Interviewer: The target is a DUF3791 domain-containing protein from Clostridia, with this sequence: MINEKEMDFVVYCVENLANYINEDSVKVFDLLDENELIEGYILKFYDILHTQGKVWIVEDLVEQLEKSGCDEYVSK
The starting antibody Fv is: VH: EVQLVQSGAEVKKPGESLKISCKGSGYTFTKHAIGWVRQMPGKGLEWMGVIYPTIDTTRYSPSFQGQVTISADKSISTAYLQWSSLKASDTAMYYCARDMYDDDEIGGGPGYDVWGKGTTVTVSS VL: QSVLTQPPSASGTPGQRVTISCSGSSSNIGSGYVYWYQQLPGTAPKLFIYRNNKRPSGVPDRFSGSKSGTSASLAISGLRSEDEADYYCAADIDDSPNAVFGTGTKVTVL

In silico complex, binder last:
């Protein structure tokens, strides 16, 4: 069950990552979801992640996508 | 009681390796980050880096990147700060500190709400 | 690079109000949150203010924090002898996961 604070954090992550890699937010959400990072990372570790600033979160999510083999989408 | 218990004082020579520890107790270790802070004699506080044991993520201050290694062993609730080759300029007090957990505001930034008592490291020839 | 500048000292008599400034930049105080730590002589720092103006449980309400633009302030009302300590501001840095500490202010109770 996802509460409003958890949903707001997902939006926060998606929007900041989209800005960083200069991509459409919908495409970034799909990329994260396809690699199981929405539920399997962002929501799973909400308590640890949600207090971190935008640069921290973006750099971490880029790292998670690279571990999932998505280098071509997160390269600048 | 929530505590961070740091290993004892160290007296070393330049070029020696060292690993100091920070054991958390009285709370769920893996729900919090552990930061390391240096305080040189008579000087202010310097942030060195942080580890997030649950997600196995480590971040370093640019001044300390490549100079130290931060690690953790979740099975014994312990974080570590490690040098491969100490310098006299590493003489300082080293604190570990726990990041706040229970703030629900997104991007609110954590504060270090629990501190160890520090480990004095003296490096002299 | 990032440095938070504080006055090296401040003083007051018991009962007075003491204010400590913390000057930064748009990349730290201007875009992030400010924290304040008290360090009593020979002891570890203790968190007194987080996220600009909030107090952890157990910190007296005579301590208050504020932030405006690229500057922050810690105010101690009703100064007491046990408040004699070093005080450090800290802030998140917008362009990295780093925290930065201020230069520190020694508060003396006269």
């Amino acid at each position: 069950m996802i509460n409003e604070k958890e949903m707001d954090f997902v939006v926060y992550c998606v929007e900041n990552l989209a800005n960083y890699i200069n991509e459409d937010s919908v495409k970034v959400f799909d990329l994260l979801d396809e690699n199981e990072l929405i539920e399997g990372y962002i929501l799973k570790f909400y308590d640890i992640l949600h207090t971190q600033g935008k640069v921290w979160i973006v750099e971490d999510l880029v790292e998670q996508l690279e571990k999932s083999g998505c280098d071509e989408y997160v390269s600048k | 009681e929530v505590q961070l218990v740091q290993s004892g004082a160290e007296v070393k020579k330049p070029g020696e390796s060292l690993k100091i520890s920070c054991k958390g107790s009285g709370y769920t270790f893996t729900k919090h980050a552990i930061g390391w802070v240096r305080q040189m004699p008579g000087k202010g506080l310097e942030w060195m880096g942080v580890i997030y044991p649950t997600i196995d993520t480590t971040r370093y201050s640019p001044s300390f990147q490549g100079q130290v290694t931060i690690s953790a062993d979740k099975s014994i609730s312990t974080a570590y700060l490690q040098w491969s080759s100490l310098k006299a300029s590493d003489t300082a007090m080293y604190y570990c500190a726990r990041d706040m957990y229970d703030d629900d505001e997104i991007g609110g930034g954590p504060g270090y709400d629990v501190w160890g008592k520090g480990t004095t490291v003296t490096v002299s020839s | 690079q990032s440095v938070l500048t504080q006055p090296p000292s401040a003083s007051g008599t018991p009962g007075q109000r003491v204010t400590i400034s913390c000057s930064g930049s748009s990349s730290n105080i201007g875009s992030g949150y400010v924290y304040w730590y008290q360090q009593l002589p020979g002891t570890a720092p203790k968190l007194f203010i987080y996220r600009n103006n909030k107090r952890p449980s157990g910190v007296p309400d005579r301590f208050s924090g504020s932030k405006s633009g690229t500057s922050a302030s810690l105010a101690i009302s009703g100064l007491r002898s046990e408040d004699e300590a070093d005080y450090y501001c800290a802030a998140d840095i917008d362009d990295s996961p780093n925290a930065v500490f201020g230069t520190g202010t020694k508060v003396t109770v006269l």

Designer: Every structure and binding effect here is inferred by computation, not observed.

Interviewer: Numbering each chain sequentially, what happens with heavy I55L and P110D?

Designer: Predicted affinity decreases. Heavy Ile55 packs against target Phe45 in the baseline, while heavy Pro110 has no stable contact. The new design has no reliable pose, so the cause is unclear.

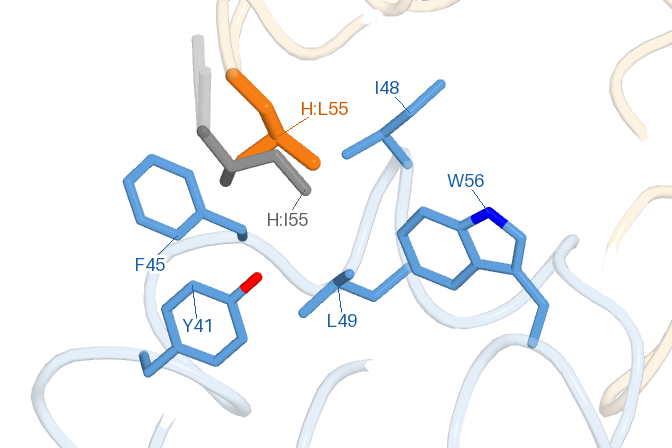
Heavy I55L near target Phe45, with old side chains gray, new ones orange and target residues blue. The close-ups each come from a single predicted structure, whose polar contacts are dashed; the text goes by what most predictions agree on, which may be fewer bonds.

Interviewer: And heavy I106G with P110G?

Designer: Predicted affinity decreases again. The pose is uncertain, but glycine cannot replace heavy Ile106's packing against target Asp8, Phe9 and Tyr12, and two more glycines may loosen the loop.

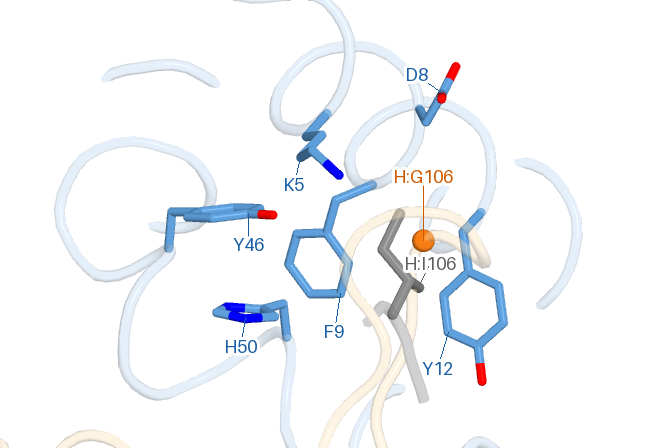
Heavy I106G beside target Asp8, Phe9 and Tyr12.

Interviewer: What about heavy T28S and K31H?

Designer: Predicted affinity is essentially unchanged. Heavy Thr28 has no lasting contact, and heavy Lys31 forms a salt bridge with target Asp47. Histidine is mostly neutral, so that bridge may be dispensable, though the new pose is unreliable.

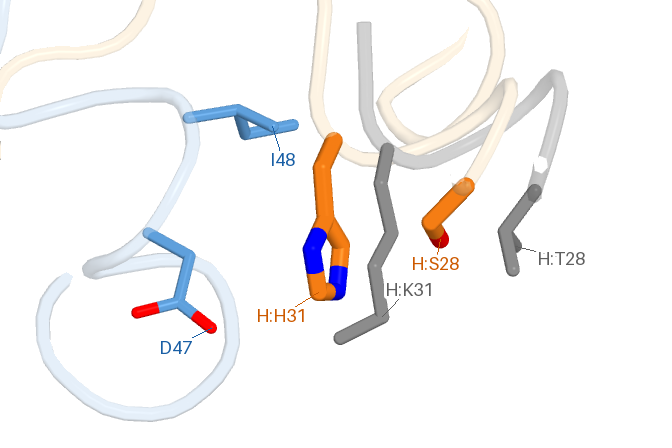
Heavy K31H and T28S with target Asp47 and Ile48.

Interviewer: Heavy Y52W and D104T?

Designer: They decrease predicted affinity. Heavy Tyr52 rests on target Ile48, Gln52 and Trp56, hydrogen bonding to Gln52, while heavy Asp104 pairs with target Lys5. Tryptophan may crowd the site and threonine lacks the charge, but no trustworthy pose shows either effect.

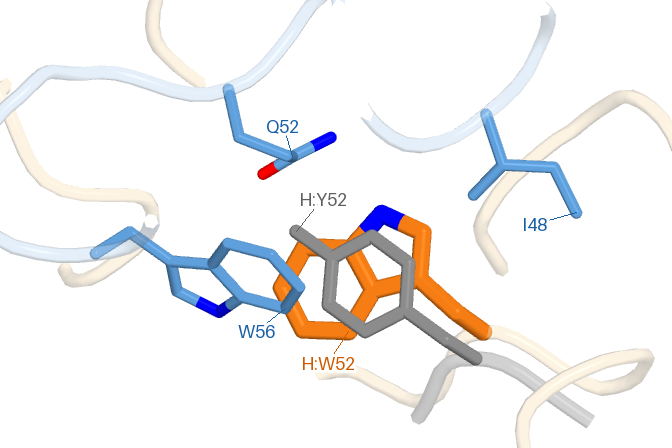
Heavy Y52W among target Ile48, Gln52 and Trp56.

Interviewer: How do heavy Y101M and G107D fare?

Designer: Predicted affinity decreases, with the pose unresolved. Methionine lacks the hydroxyl of heavy Tyr101, which touches and hydrogen bonds to target Asp47. Heavy Gly107 bonds backbone to backbone with target His50, where a side chain may not fit.

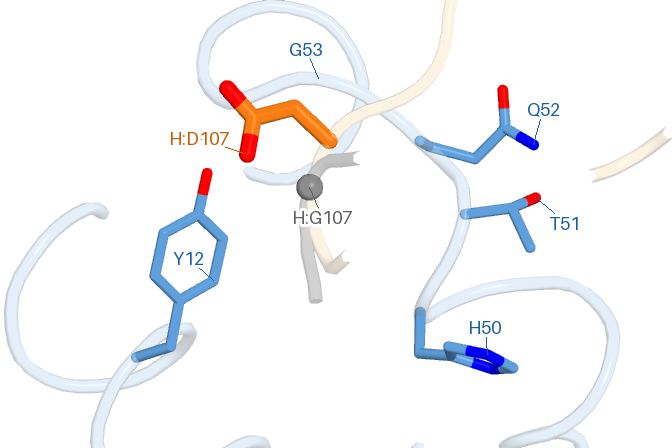
Heavy G107D near target His50, Thr51 and Gln52.

Interviewer: And heavy T57G with I106V?

Designer: The result is a decrease in predicted affinity. Heavy Thr57 only grazes target Tyr41, Trp56 and Asp60. Valine may fill the space by target Phe9 and Tyr12 less well than isoleucine, but no dependable pose confirms it.

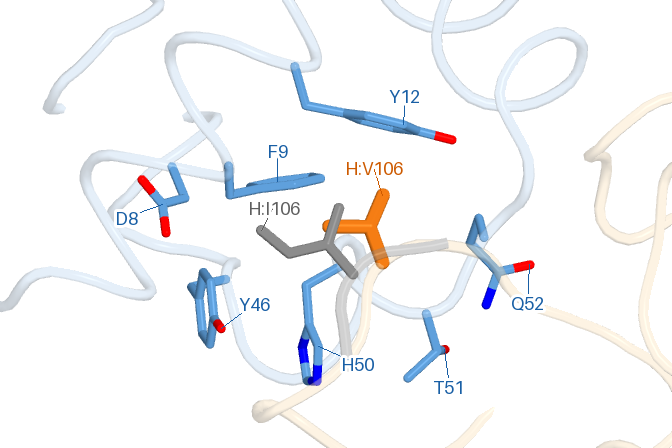
Heavy I106V laid onto the earlier design's pose, near target Phe9 and Tyr12.

Interviewer: What do heavy Y52L and T54L do?

Designer: Predicted affinity increases, and this becomes the baseline. Heavy Leu52 keeps tyrosine's packing partners while giving up its hydrogen bond. Heavy Leu54, like threonine, touches target Phe45 and Ile48. Leucines plausibly suit this greasy patch, though heavy Asp103 also gains a salt bridge to target Lys5.

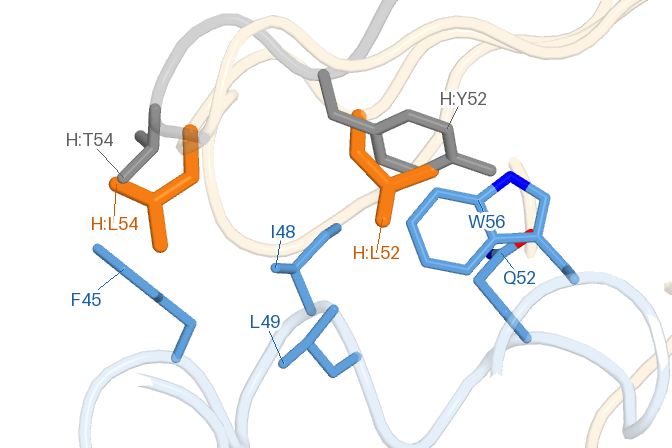
Heavy Y52L and T54L against target Phe45, Ile48, Gln52 and Trp56.

Interviewer: Heavy L52S with Y101W?

Designer: Predicted affinity decreases. The small heavy Ser52 loses contact with target Gln52, and heavy Leu54 leaves Ile48. Heavy Trp101 still packs against target Asp47 and His50, bonding to Asp47's backbone. Thinner packing may be the cost, although heavy Ile55 gains target Tyr41.

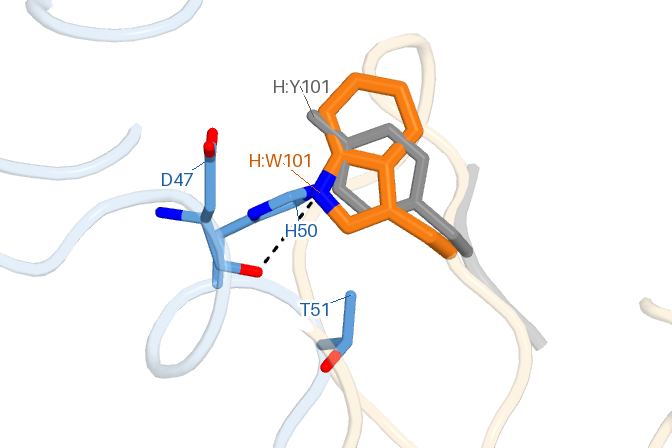
Heavy Y101W beside target Asp47 and His50.

Interviewer: What about heavy I55L with light G32Y?

Designer: Predicted affinity increases greatly, and both are kept. Heavy Leu55 reaches target Tyr41 and Leu49 as well as Phe45. Light Tyr32 lies against target Lys54, where glycine had no regular contact. Both add packing, which probably outweighs heavy Leu54 losing target Ile48.

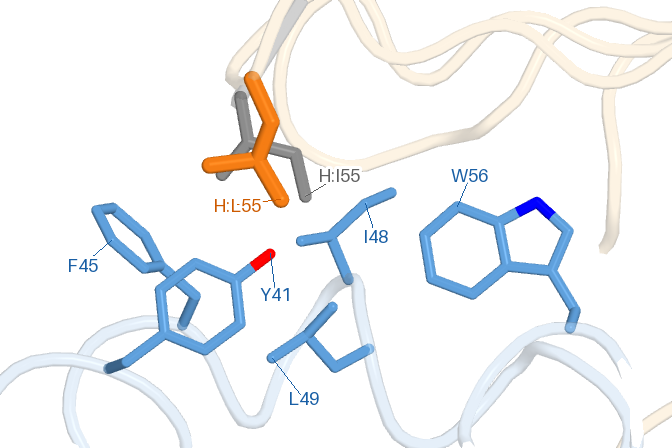
Heavy I55L among target Tyr41, Phe45 and Leu49.

Interviewer: And heavy D99Q with light P97R?

Designer: Predicted affinity decreases sharply. Heavy Gln99 keeps aspartate's hydrogen bond to target Gln52 and adds Thr51. Light Arg97 trades proline's packing on target Val55, Trp56 and Glu59 for a salt bridge to Glu59, while light Asp94 loses its bridge to target Lys54. The new polar contacts apparently cannot compensate.

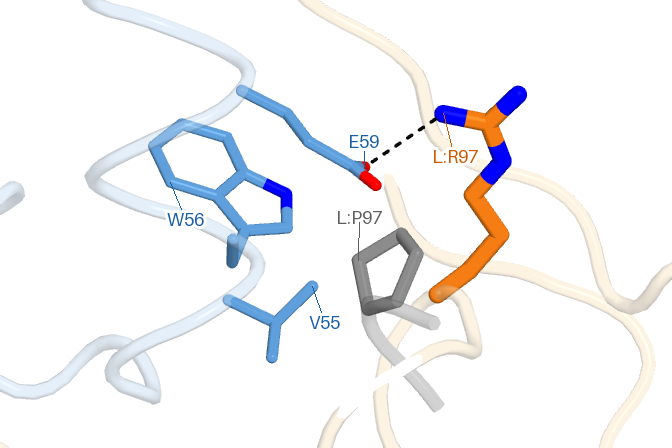
Light P97R near target Val55, Trp56 and Glu59.

Interviewer: Heavy L54I and G107A?

Designer: There is a large decrease in predicted affinity. Heavy Ile54 still touches target Phe45, but heavy Ala107 swaps glycine's bond to His50 for contacts with target Ile48, Thr51 and Gln52. The pose shifts, and heavy Leu52 and Asp99 lose Gln52. Even a methyl group may be too much here.

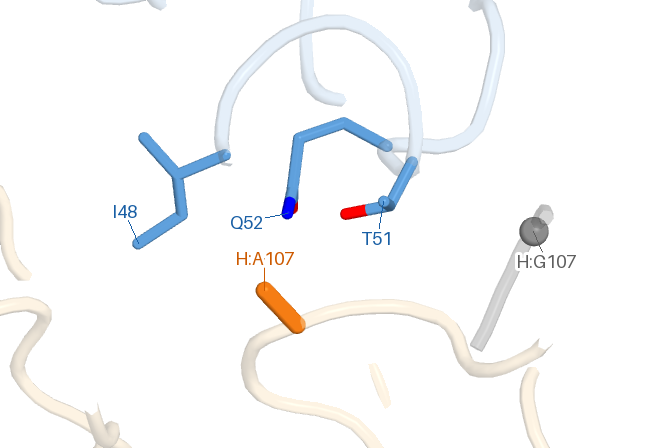
Heavy G107A near target Ile48, Thr51 and Gln52, with the old binder laid onto the new pose.

Interviewer: What follows from heavy L52Y and D99R?

Designer: Predicted affinity decreases steeply. Both residues leave target Gln52 for another patch: heavy Tyr52 meets Met7, and heavy Arg99 pairs with Glu4 and Asp8. Contacts with target Asp47 and His50 disappear too. Tyrosine fitted the original site in the starting design, so I suspect the long, positive arginine.

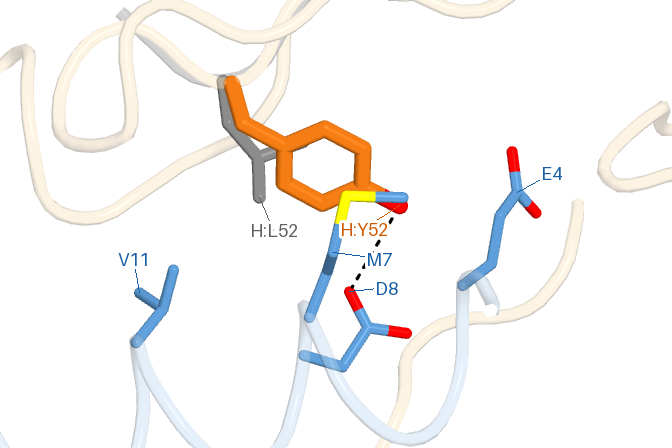
Heavy L52Y near target Glu4, Met7 and Asp8, with the old binder laid onto the new pose.

Interviewer: Heavy V50Y with R59H?

Designer: This pair strongly decreases predicted affinity. Heavy Tyr50 bonds to target Gln52, which valine only brushed, but heavy Asp99 loses its own bond there. Heavy His59 keeps arginine's packing on target Trp56 without its salt bridges to Asp60 and Glu63, an acidic pair that likely needs a positive partner.

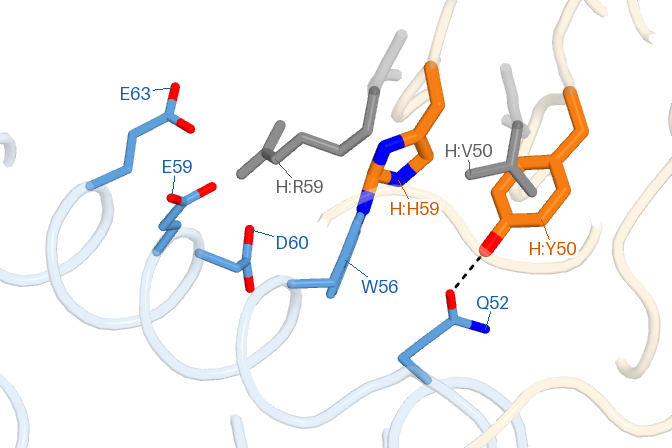
Heavy R59H and V50Y with target Gln52, Trp56, Asp60 and Glu63.

Interviewer: And heavy L55I with light D94W?

Designer: Predicted affinity decreases substantially. Heavy Ile55, branching closer to the backbone than leucine, retains only target Phe45. Light Trp94 gives up aspartate's salt bridge to target Lys54 and merely skims Val55. Either loss could matter.

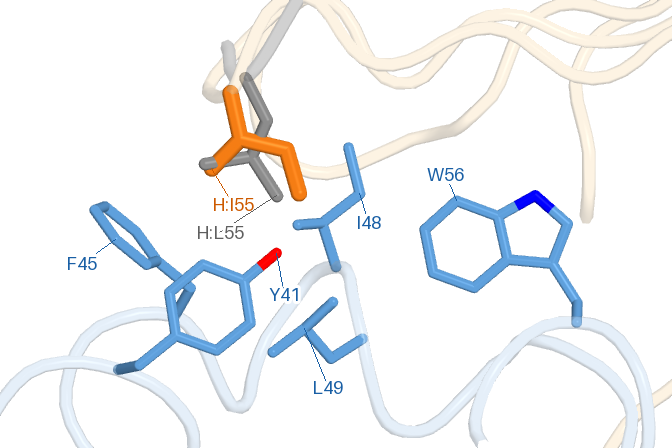
Heavy L55I near target Tyr41, Phe45 and Leu49.

Interviewer: How about heavy Y101D and light Y32M?

Designer: Again, predicted affinity decreases heavily. Heavy Asp101 loses tyrosine's hold on target Asp47, which may repel it, and hardly reaches His50. Light Met32 fails to maintain the ring's packing against target Lys54.

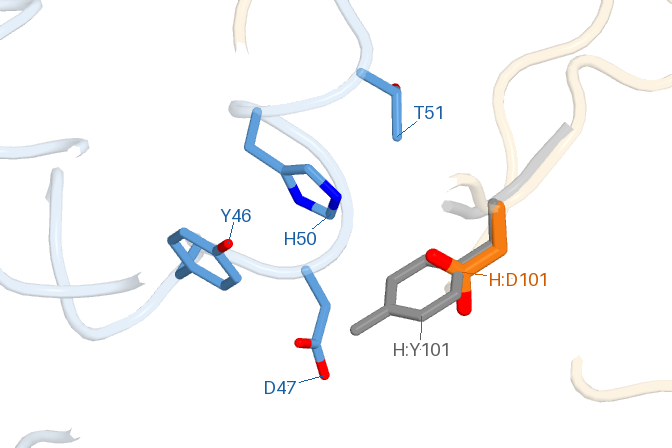
Heavy Y101D beside target Asp47 and His50.

Interviewer: Heavy Y101K and E105V?

Designer: Predicted affinity increases, giving a new baseline. Heavy Lys101 drops tyrosine's packing and bonds to target Asp47's backbone, without a salt bridge. Where glutamate skimmed target His50, heavy Val105 bonds to it through its backbone and packs on Thr51. Heavy Ile106 trades target Asp8 for Tyr46, and heavy Leu54 regains Ile48. The loop may sit better, but neither substitution is isolated.

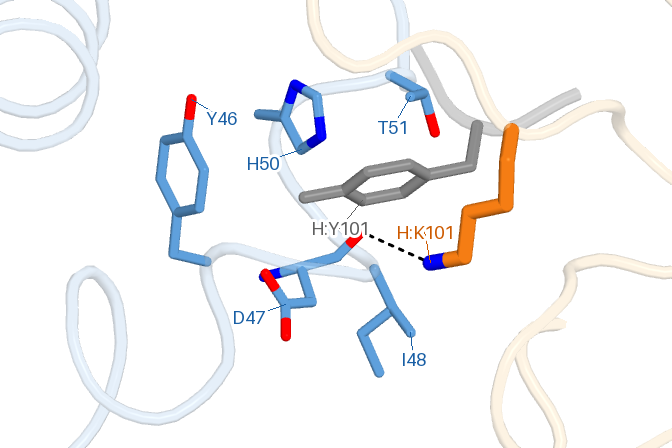
Heavy Y101K near target Asp47, His50 and Thr51.

Interviewer: What happens with heavy T57D and P110D?

Designer: Predicted affinity decreases markedly, and no convincing pose emerges. Heavy Thr57 packs on target Trp56 in the baseline. Heavy Pro110 has no consistent contact, yet every design replacing it fares worse, so it may shape the loop.

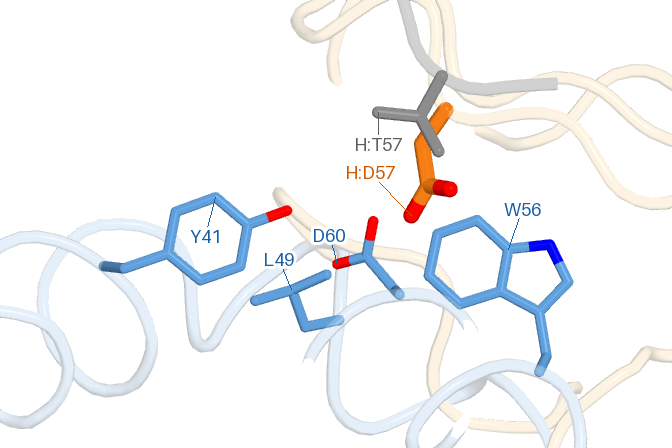
Heavy T57D laid onto the earlier design's pose, near target Trp56 and Asp60.

Interviewer: And heavy T57D with light S96V?

Designer: Predicted affinity decreases. Heavy Asp57 keeps target Trp56 and bonds to Tyr41, but sits near Asp60 and Glu63, suggesting repulsion. Light Val96, like serine, only brushes target Val55. Heavy Lys101 gains a salt bridge to target Asp47, but heavy Asp103 nears that same acid, and heavy Val105 and Gly108 lose backbone bonds.

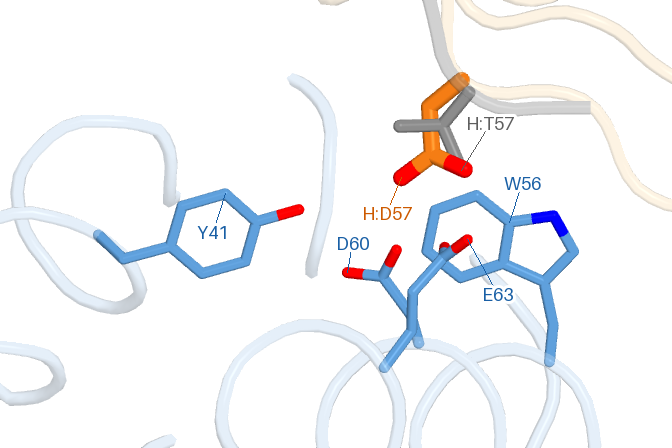
Heavy T57D among target Tyr41, Trp56, Asp60 and Glu63.

Interviewer: Which design is best overall?

Designer: The one with heavy Y52L, T54L, I55L, Y101K and E105V, plus light G32Y. Its predicted affinity increases greatly over the start, and its modelled interface is confident.

Its sequence is: VH: EVQLVQSGAEVKKPGESLKISCKGSGYTFTKHAIGWVRQMPGKGLEWMGVILPLLDTTRYSPSFQGQVTISADKSISTAYLQWSSLKASDTAMYYCARDMKDDDVIGGGPGYDVWGKGTTVTVSS VL: QSVLTQPPSASGTPGQRVTISCSGSSSNIGSYYVYWYQQLPGTAPKLFIYRNNKRPSGVPDRFSGSKSGTSASLAISGLRSEDEADYYCAADIDDSPNAVFGTGTKVTVL

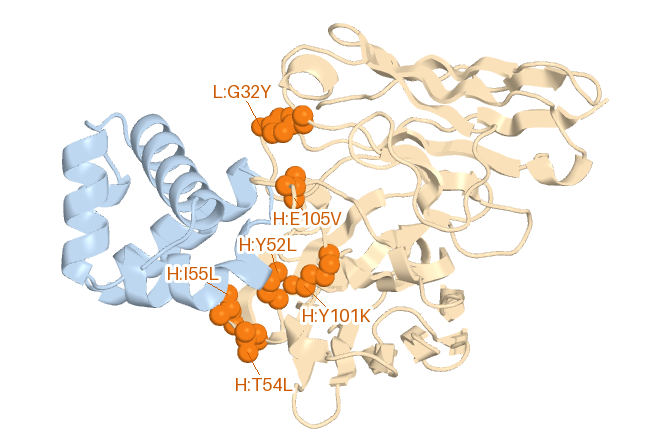
The whole final complex, with the target pale blue, the binder pale orange and changed side chains as orange spheres.

Interviewer: What does this target want from a binder?

Designer: The predictions favor leucines at heavy 52, 54 and 55, covering target Tyr41, Phe45, Ile48 and Trp56. They favor a loop whose backbone, at heavy Val105, Gly107 and Gly108, bonds to target His50 through Gln52, with heavy Ile106 against Phe9, Tyr12 and Tyr46. Heavy Asp99 and Lys101 add hydrogen bonds, while light Tyr32 and Pro97 pack on target Lys54 and Trp56 respectively.

Charges do best when complementary: heavy Arg59 with target Asp60 and Glu63, and heavy Asp104 with target Lys5. The predictions discourage acids at heavy 57 or 101, a side chain at heavy 107, shrinking heavy Ile106, and replacing either proline discussed. Since substitutions come in pairs, each individual preference remains an inference.